# Side-chain replacements in a minibinder against toxin HigB-2

Target, toxin HigB-2: MLTFIELQGFSKRRQVLLQDDEFRAFQEILINDPEAGDTISGTGGFRKIRWSRPGMGKRGGVRVIYYNVTKKGRIYLAPIYPKNEQDELNQEQKKMLRQVADLIN

Starting binder: MEFTVEEAIEILYEVEEEYFGKEGSLPFLKKNIKNYKRKGNDLVDKDGKEISLYAILFDFAFLLGGKKEYSDIPVKTLFKAIKKIVDILEELK

Backbone model:
């Protein structure tokens, strides 16, 4: 059974950015393929996935950073943000996320 | 220069206030910790809903990595700070 782990900050932002049915559709993508997102090099396995809202066109996309802990059946959902924000992690963020990945595994 | 756990706690609260405000994990825990039981690095409520301390760490690591003044804090120190915050909050419930 796959469990999505989200924090209150994430939950509040996704409610602004996605309707509940859009978020459910996003979760179904990850349930069917936890590796659907692109790996973020240097983070120890974090992935980013881009999801477009119906009817919003190309600027309606959101980006979610996540980490799949396969042996526990958990996906950790991190920040969600609109595509028009800066979408590349800096090297310091990647370094810190790698340390998080090391702790989780 | 090493960061102490106590310094990390102060930084976590400062960053929480500035960037997450009352929508963040620390205010949520302060208000709701009495509804959760600790199971290792998880907090679980009566309905089985979980809050992961690793997820809290992840959220802060993402934010702090974007801040030059805080990007050198070891993640292990941040995790110890989060666990100590939870210990303190549990003691008060």
């Amino acid at each position: 059974m796959l469990t999505f782990i989200e924090l209150q900050g994430f939950s509040k932002r996704r409610q602004v950015l996605l309707q509940d049915d859009e978020f459910r559709a996003f979760q179904e993508i990850l349930i069917n393929d936890p590796e659907a997102g692109d790996t973020i090099s240097g983070t120890g396995g974090f992935r980013k996935i881009r999801w477009s809202r119906p009817g919003m066109g190309k600027r309606g996309g959101v980006r979610v950073i996540y980490y799949n802990v396969t042996k526990k059946g958990r996906i950790y959902l991190a920040p969600i943000y609109p595509k028009n924000e800066q979408d590349e992690l800096n090297q310091e963020q990647k370094k810190m996320l790698r340390q998080v990945a090391d702790l989780i595994n | 220069m090493e960061f102490t756990v106590e310094e990390a706690i102060e930084i976590l609260y400062e960053v929480e206030e500035e960037y997450f405000g009352k929508e963040g994990s620390l205010p949520f825990l302060k208000k709701n910790i009495k509804n959760y039981k600790r199971k290792g690095n998880d907090l679980v409520d009566k309905d089985g809903k979980e809050i992961s301390l690793y997820a809290i760490l992840f959220d802060f690591a993402f934010l702090l990595g974007g801040k030059k003044e805080y990007s050198d804090i070891p993640v292990k120190t941040l995790f110890k700070a989060i666990k100590k915050i939870v210990d303190i909050l549990e003691e008060l419930k």

Every structure and outcome here comes from a model's prediction, and none has been measured experimentally.

## Round 1: A55L

With A55L on the binder, predicted binding is flat against the running best, so the starting design stays. A55, in binder helix 3, rests against target Y76. Leucine keeps that contact and also reaches target I5, E6 and L7, while binder F58 loses its own contact with Y76. The larger side chain fits, but the gain and loss may cancel.

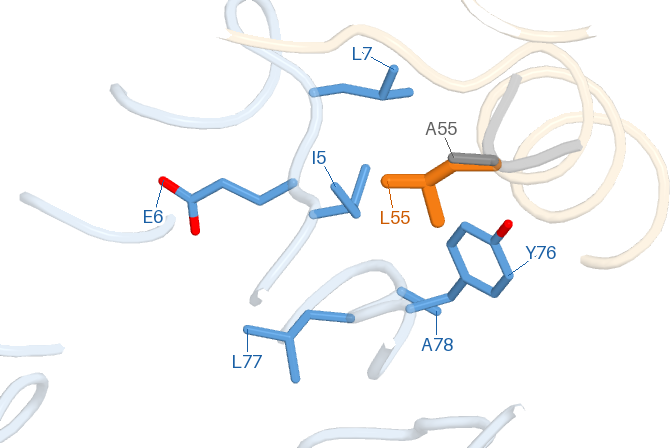
A55L beside target I5, L7 and Y76, with the old side chain in gray, the new one in orange and target residues in blue. In every panel, a dashed line is a polar contact in that particular model; the text follows the consensus of the predictions, so the two can differ.

## Round 2: F62H

Taken on its own, F62H appears to strongly disfavor binding in the model, and it is dropped. F62, also in helix 3, nestles against target I65, P79 and L89 and makes a backbone hydrogen bond to target Q93. The variant cannot be placed reliably on the target. Histidine is smaller and more polar, so it is probably a poor partner for this greasy patch.

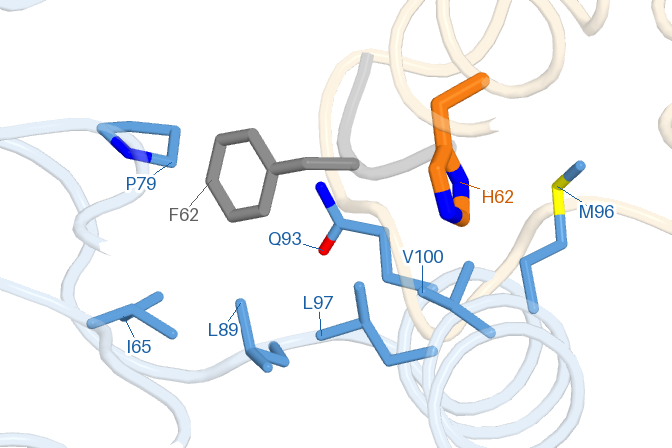
F62H laid onto the earlier design's pose, near target I65, P79, L89 and Q93.

## Round 3: G66H and F79Y

The G66H/F79Y variant is built from the running best and is predicted to bind neither more strongly nor more weakly. Neither replacement is kept.

G66 in helix 3 only grazes target N90 and Q93. Histidine lies against Q93 and hydrogen-bonds to it, and binder G65 gains a backbone hydrogen bond to N90. In helix 4, Y79 meets target L103 just as F79 does. The new hydrogen bonds may do little more than replace bonds to water.

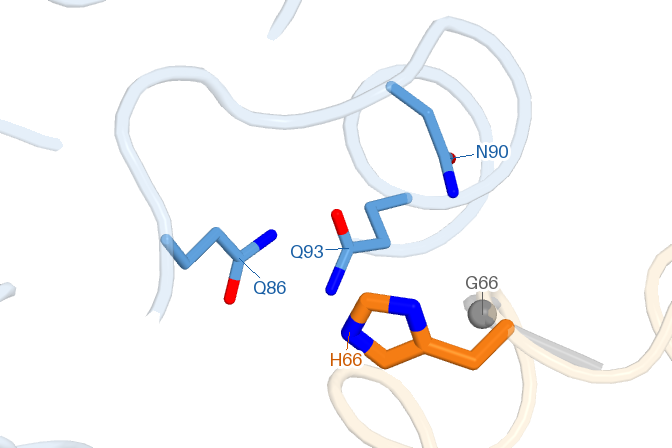
G66H with target Q86, N90 and Q93.

## Round 4: L57W and L64V

The L57W/L64V variant underperforms the running best in computed binding and is set aside. Both positions lie in helix 3. Tryptophan retains the leucine's contact with target V100 and adds target L103, but binder Y54 and F79 both lose L103, suggesting that the big ring displaces its neighbors. V64 still touches target M96, as L64 does. Either replacement could be responsible.

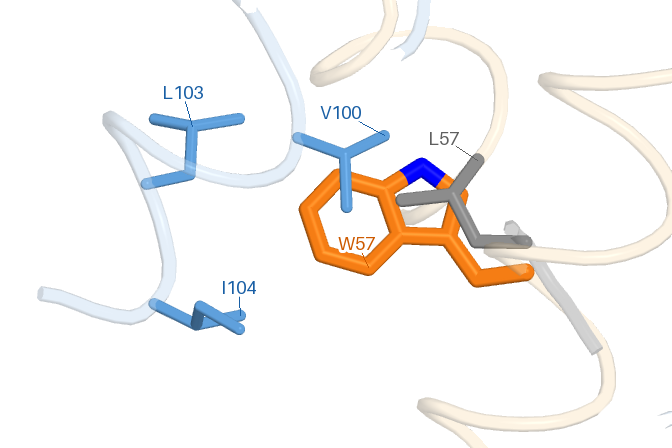
L57W next to target V100, L103 and I104.

## Round 5: P74S

P74S versus the running best is a tie in predicted binding, so proline stays. This binder loop position only brushes target Q99 with either side chain. Elsewhere, binder F58 loses contact with target Y76, and a like-charge approach between binder D72 and target E92 disappears. Position 74 seems too peripheral for this replacement to matter.

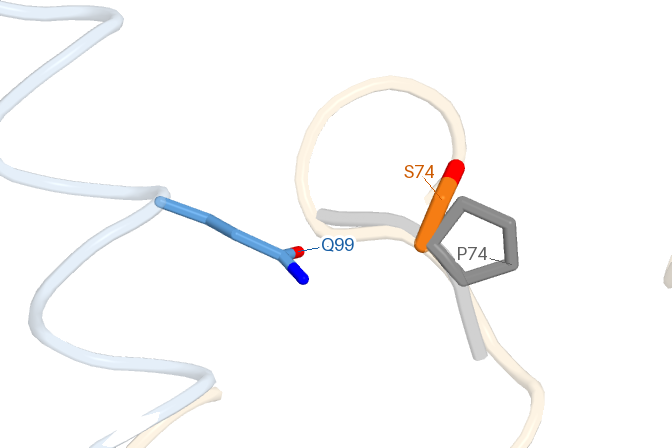
P74S near target Q99.

## Round 6: F58W and V75L

In the model, F58W with V75L renders the binder far less sticky toward the target, and both are discarded. F58 in helix 3 sits among target F46, Y76, A78 and L97. V75 in helix 4 lies along target M96, Q99, V100 and L103, with a backbone hydrogen bond to Q99. Enlarging both leaves no trustworthy bound arrangement. Overpacking is plausible, though the pair does not reveal where.

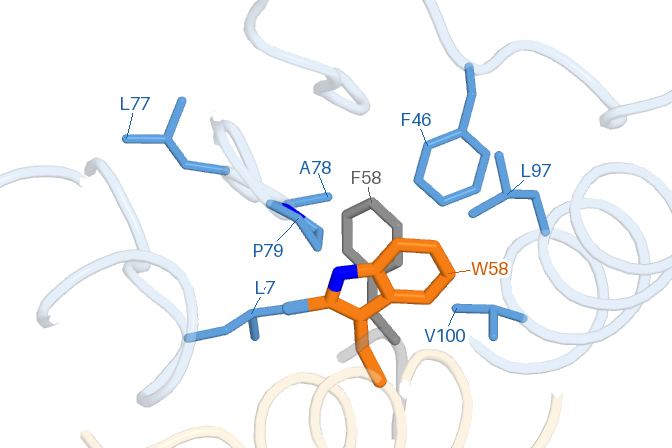
F58W among target L7, F46, A78 and L97.

## Round 7: E50I and I56L

With E50I and I56L on the binder, predicted binding goes up, and this variant becomes the running best.

E50, on binder strand 3, forms a salt bridge with target R74. Isoleucine gives that up to lean on target I5, a strand residue. Exposed salt bridges often contribute little, so covering a nonpolar side chain may be the better trade. Position 56 in helix 3 has no consistent target contact before or after, but could act indirectly, so the credit belongs to the pair. Binder F58 also picks up target Y67, and the binder's G65 backbone hydrogen-bonds to target N90.

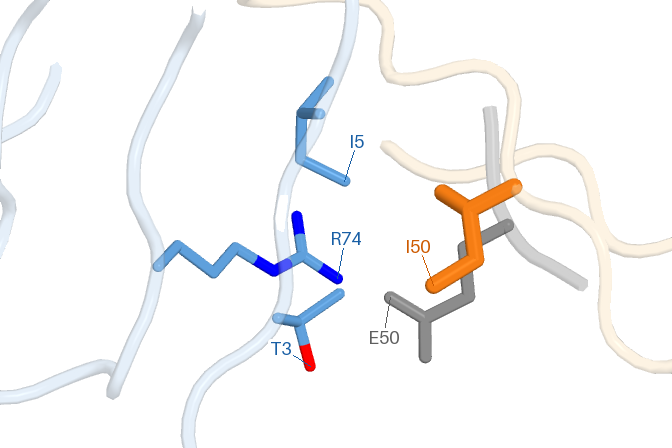
E50I with target T3, I5 and R74.

## Round 8: F20E and A61M

Taken together, F20E and A61M appear to heavily disfavor modelled binding, and neither goes forward. F20 in helix 1 covers target Q8, G9 and K12, whereas glutamate offers only a salt bridge to K12. A61 in helix 3 touches target M96, and methionine extends to V100 as well. Meanwhile, binder Y54 and A55 lose target Y76, and binder F58 loses target Y67. The missing aromatic cover could be the cost, or methionine could be wedging helix 3 away.

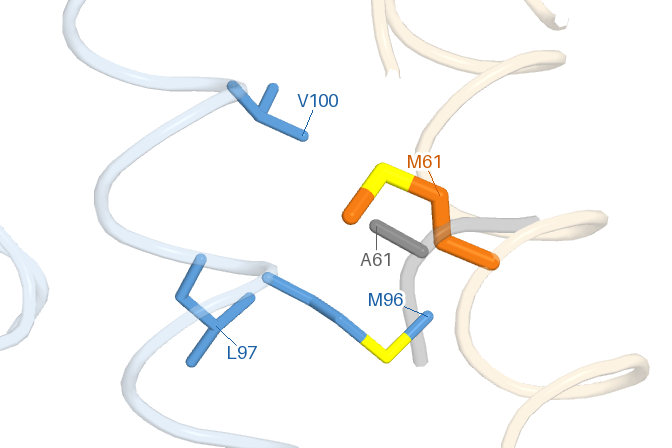
A61M facing target M96, L97 and V100.

## Round 9: A55I and F58L

Built from the running best, the A55I/F58L variant is predicted to be the weaker binder and is not kept. I55 adds target I5, E6 and L7 to the alanine's contact with Y76. Binder F58 at this stage spans target L7, F46, Y67, Y76, V100 and I104, while leucine reaches just F46 and A78. Binder F20 also loses target G9. Leucine's shape may suit the pocket poorly, or the beta-branched I55 may sit awkwardly in its helix.

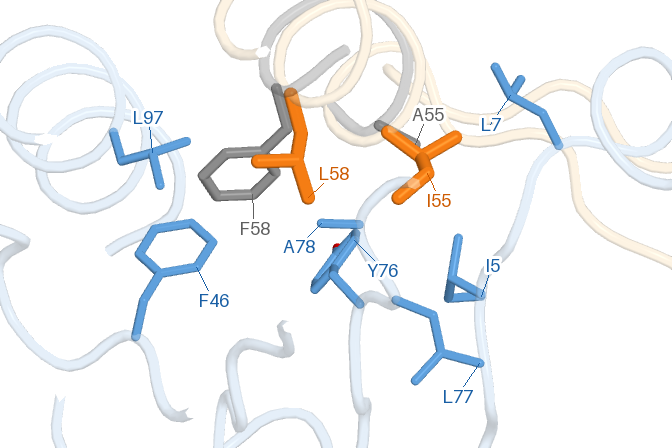
F58L and A55I with target I5, L7, F46, Y76 and A78.

## Round 10: S25Q and A55L

Computed binding for the S25Q/A55L variant falls short of the running best, which stays unchanged. S25 in helix 2 hydrogen-bonds to target Q8. Glutamine bonds to that residue's backbone and rests on target L7 and Q8. L55 spreads from target Y76 onto I5, E6, L7 and A78.

Around them, binder F58 trades target Y67 for I65, A78 and L97, binder Y54 loses target Y76, and binder F20 loses target G9. The tie for A55L in round 1 casts suspicion on S25Q, but the background differs, so that remains a guess.

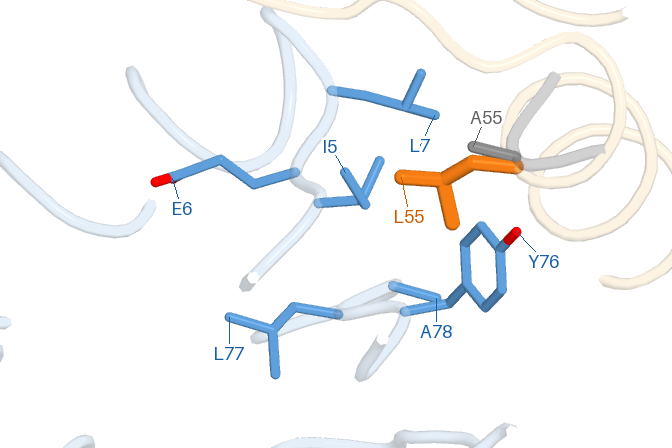
A55L against target I5, E6, L7, Y76 and A78.

## Round 11: L57R and V75A

For L57R plus V75A versus the running best, the predicted advantage goes to the running best by a wide margin. Binder L57 and V75 both contact target V100, and V75 also meets M96 and Q99 on the same target helix. The discarded variant has no dependable docked structure. Arginine brings charge to a nonpolar surface and alanine removes packing, and either might undo this patch.

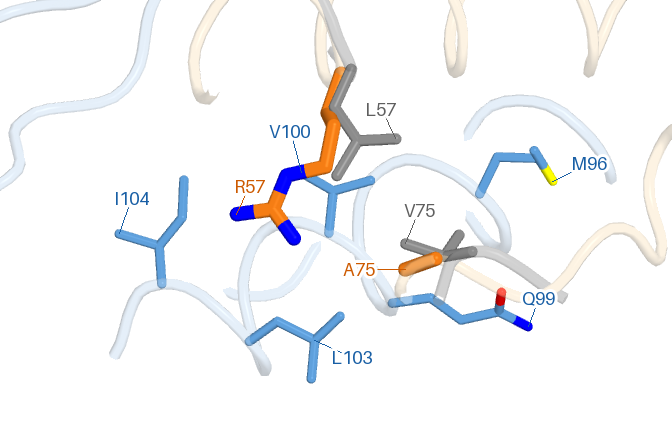
V75A and L57R along target M96, Q99, V100 and L103.

## Round 12: F58Y

F58Y is predicted to make the binder stickier toward the target, and it joins the running best. Tyrosine preserves the ring's contacts with target L7, F46, Y76, V100 and I104 and exchanges target Y67 for L97, while binder Y54 loses target L103. No hydrogen bond appears for the new hydroxyl. The gain belongs to this single replacement and may reflect a better-seated ring, but the contacts do not clearly explain it.

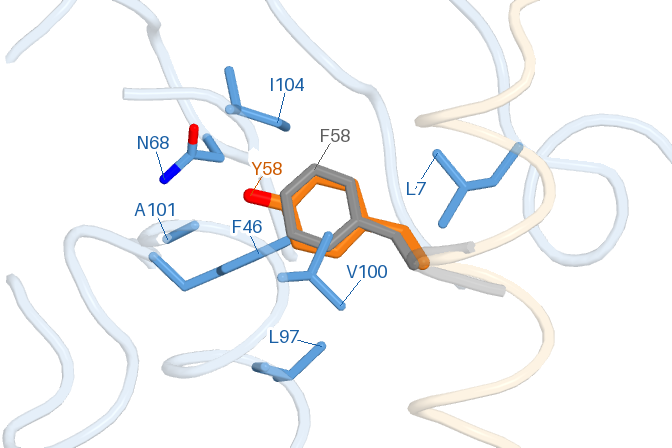
F58Y surrounded by target L7, F46, L97, V100 and I104.

## Round 13: L64I

With L64I on the binder, expected binding drops sharply against the running best, so leucine stays. Both isomers touch target M96. The losses appear elsewhere: binder E16 loses a hydrogen bond to target Q8, and target K12 loses both its backbone hydrogen bond from binder Y19 and its packing with binder F20. Branching next to the backbone may disturb helix 3 and tilt the binder, though the local contact gives no explanation.

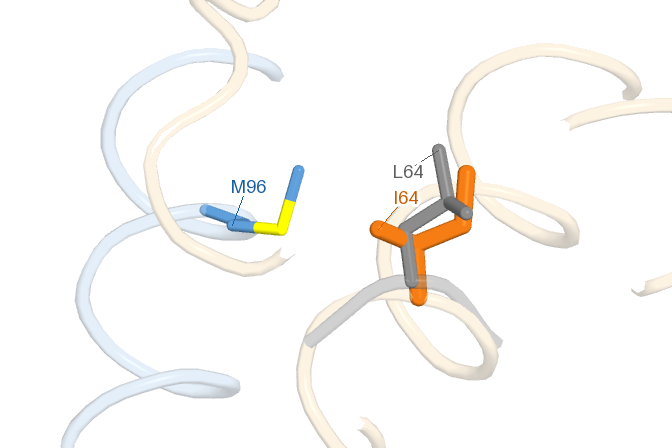
L64I beside target M96.

## Round 14: A61I and F79I

As a pair, A61I and F79I appear to strongly disfavor predicted binding, and both are left behind. Like methionine earlier, I61 reaches beyond target M96 to V100. I79 loses the phenylalanine's steady hold on target L103. Binder E16 and F20 also lose their interactions with target Q8, and binder Y19 its bond to target K12. Position 61 may have little spare room, although neither enlargement is tested alone.

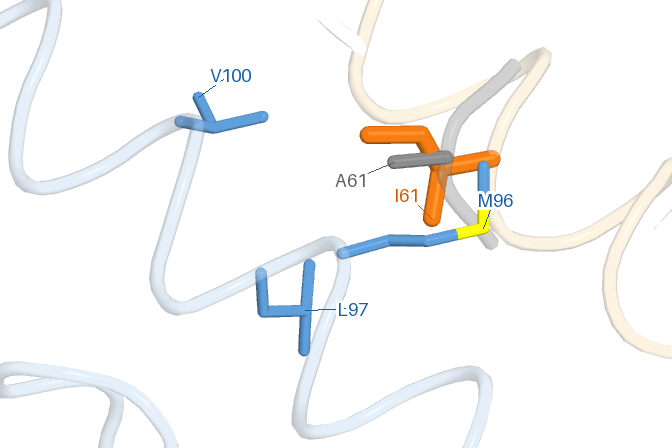
A61I near target M96, L97 and V100.

## Round 15: L56Q and D59I

The L56Q/D59I variant, made from the running best, is modelled as a much weaker binder and is dropped. D59 in helix 3 contacts target L7 and Q8 and hydrogen-bonds to the backbone of target Q8 and G9. Aspartate suits such a spot at the start of a helix, where backbone NH groups need partners. Isoleucine cannot make those bonds and settles on target L7, A78 and P79.

Binder position 56 goes from skimming target Q8 to resting on L7. The whole binder shifts, with its F62 gaining packing on target Q93 and its E16, Y19 and F20 losing interactions with target Q8 or K12. The lost aspartate bonds are a plausible cause.

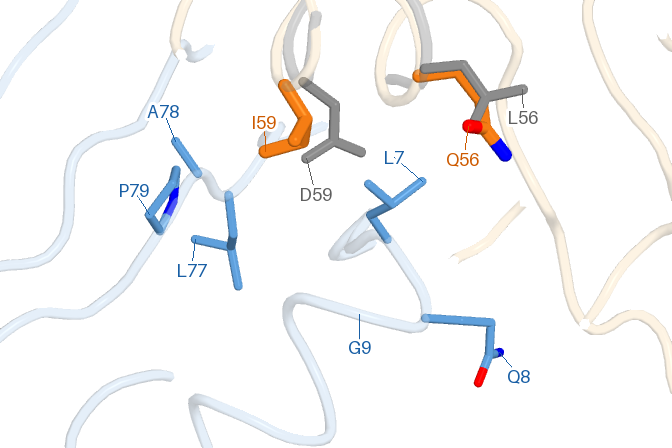
D59I and L56Q with target L7, Q8, G9, A78 and P79.

## Round 16: Y54W and D59K

The Y54W/D59K variant greatly underperforms the running best in predicted binding, and neither replacement survives. Y54 in helix 3 lies on target Y76 and I104, and binder D59 holds the backbone of target Q8 and G9. The model finds no convincing placement for the variant. Lysine cannot accept those hydrogen bonds and tryptophan may be too bulky, but their effects cannot be separated.

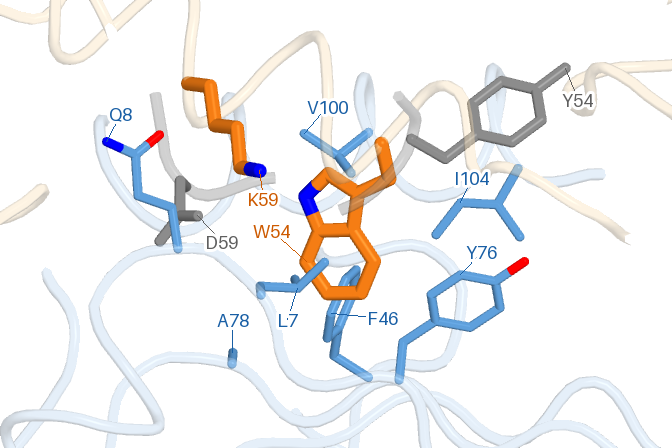
Y54W and D59K near target L7, Q8, Y76 and I104.

## Round 17: Y58I and G66Q

For Y58I plus G66Q versus the running best, the predicted advantage goes to the variant, and both are carried forward. I58 keeps target F46 and Y76 and adds A78, giving up the tyrosine's contacts with target L7, L97, V100 and I104. Where glycine hardly reaches target N90 and Q93, Q66 hydrogen-bonds to Q86 in a target loop.

Binder Y19 now lies against target R13 and hydrogen-bonds to target R13 and E85. It loses its bond to target K12, and binder E16 and F20 lose their interactions with target Q8. The new polar contacts may outweigh the reduced packing, but neither replacement can take the credit alone.

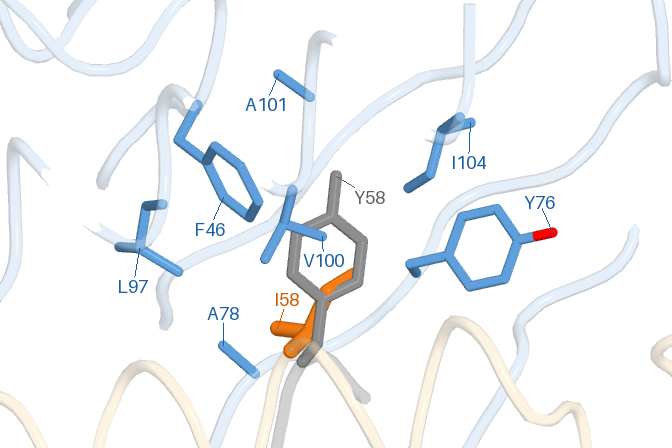
Y58I among target F46, Y76, A78 and V100.

## The best design and what HigB-2 wants

The round 17 variant ranks highest and is predicted to bind far better than the start, from which it differs by E50I, I56L, F58I and G66Q.

Final binder: MEFTVEEAIEILYEVEEEYFGKEGSLPFLKKNIKNYKRKGNDLVDKDGKIISLYALLIDFAFLLGQKKEYSDIPVKTLFKAIKKIVDILEELK

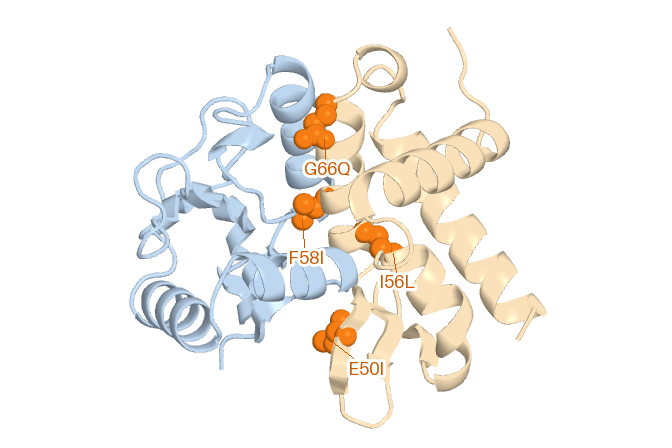
The final complex, with the target in pale blue, the binder in pale orange and side chains that differ from the start as orange spheres.

The predictions favor a largely hydrophobic face on binder helix 3, supported by V75 on helix 4. Binder Y54 and A55 cover target Y76, while binder L57, A61, L64 and V75 line the target helix around M96 and V100. The clearest evidence supports phenylalanine at 62 and leucine at 64. Position 58 needs a mostly nonpolar side chain against target F46, though not necessarily a ring: tyrosine beats phenylalanine, and isoleucine does better still when paired with Q66.

At the binder's edges, the predictions favor I50 against target I5 in combination with L56, along with keeping the aromatic F20 and the aspartate at 59. On the less certain evidence of paired replacements, they argue against bulk at 61, tryptophan at 54, 57 or 58, and charge at 20 or 57. Extra contacts alone do not ensure better predicted binding, especially when neighboring residues lose theirs.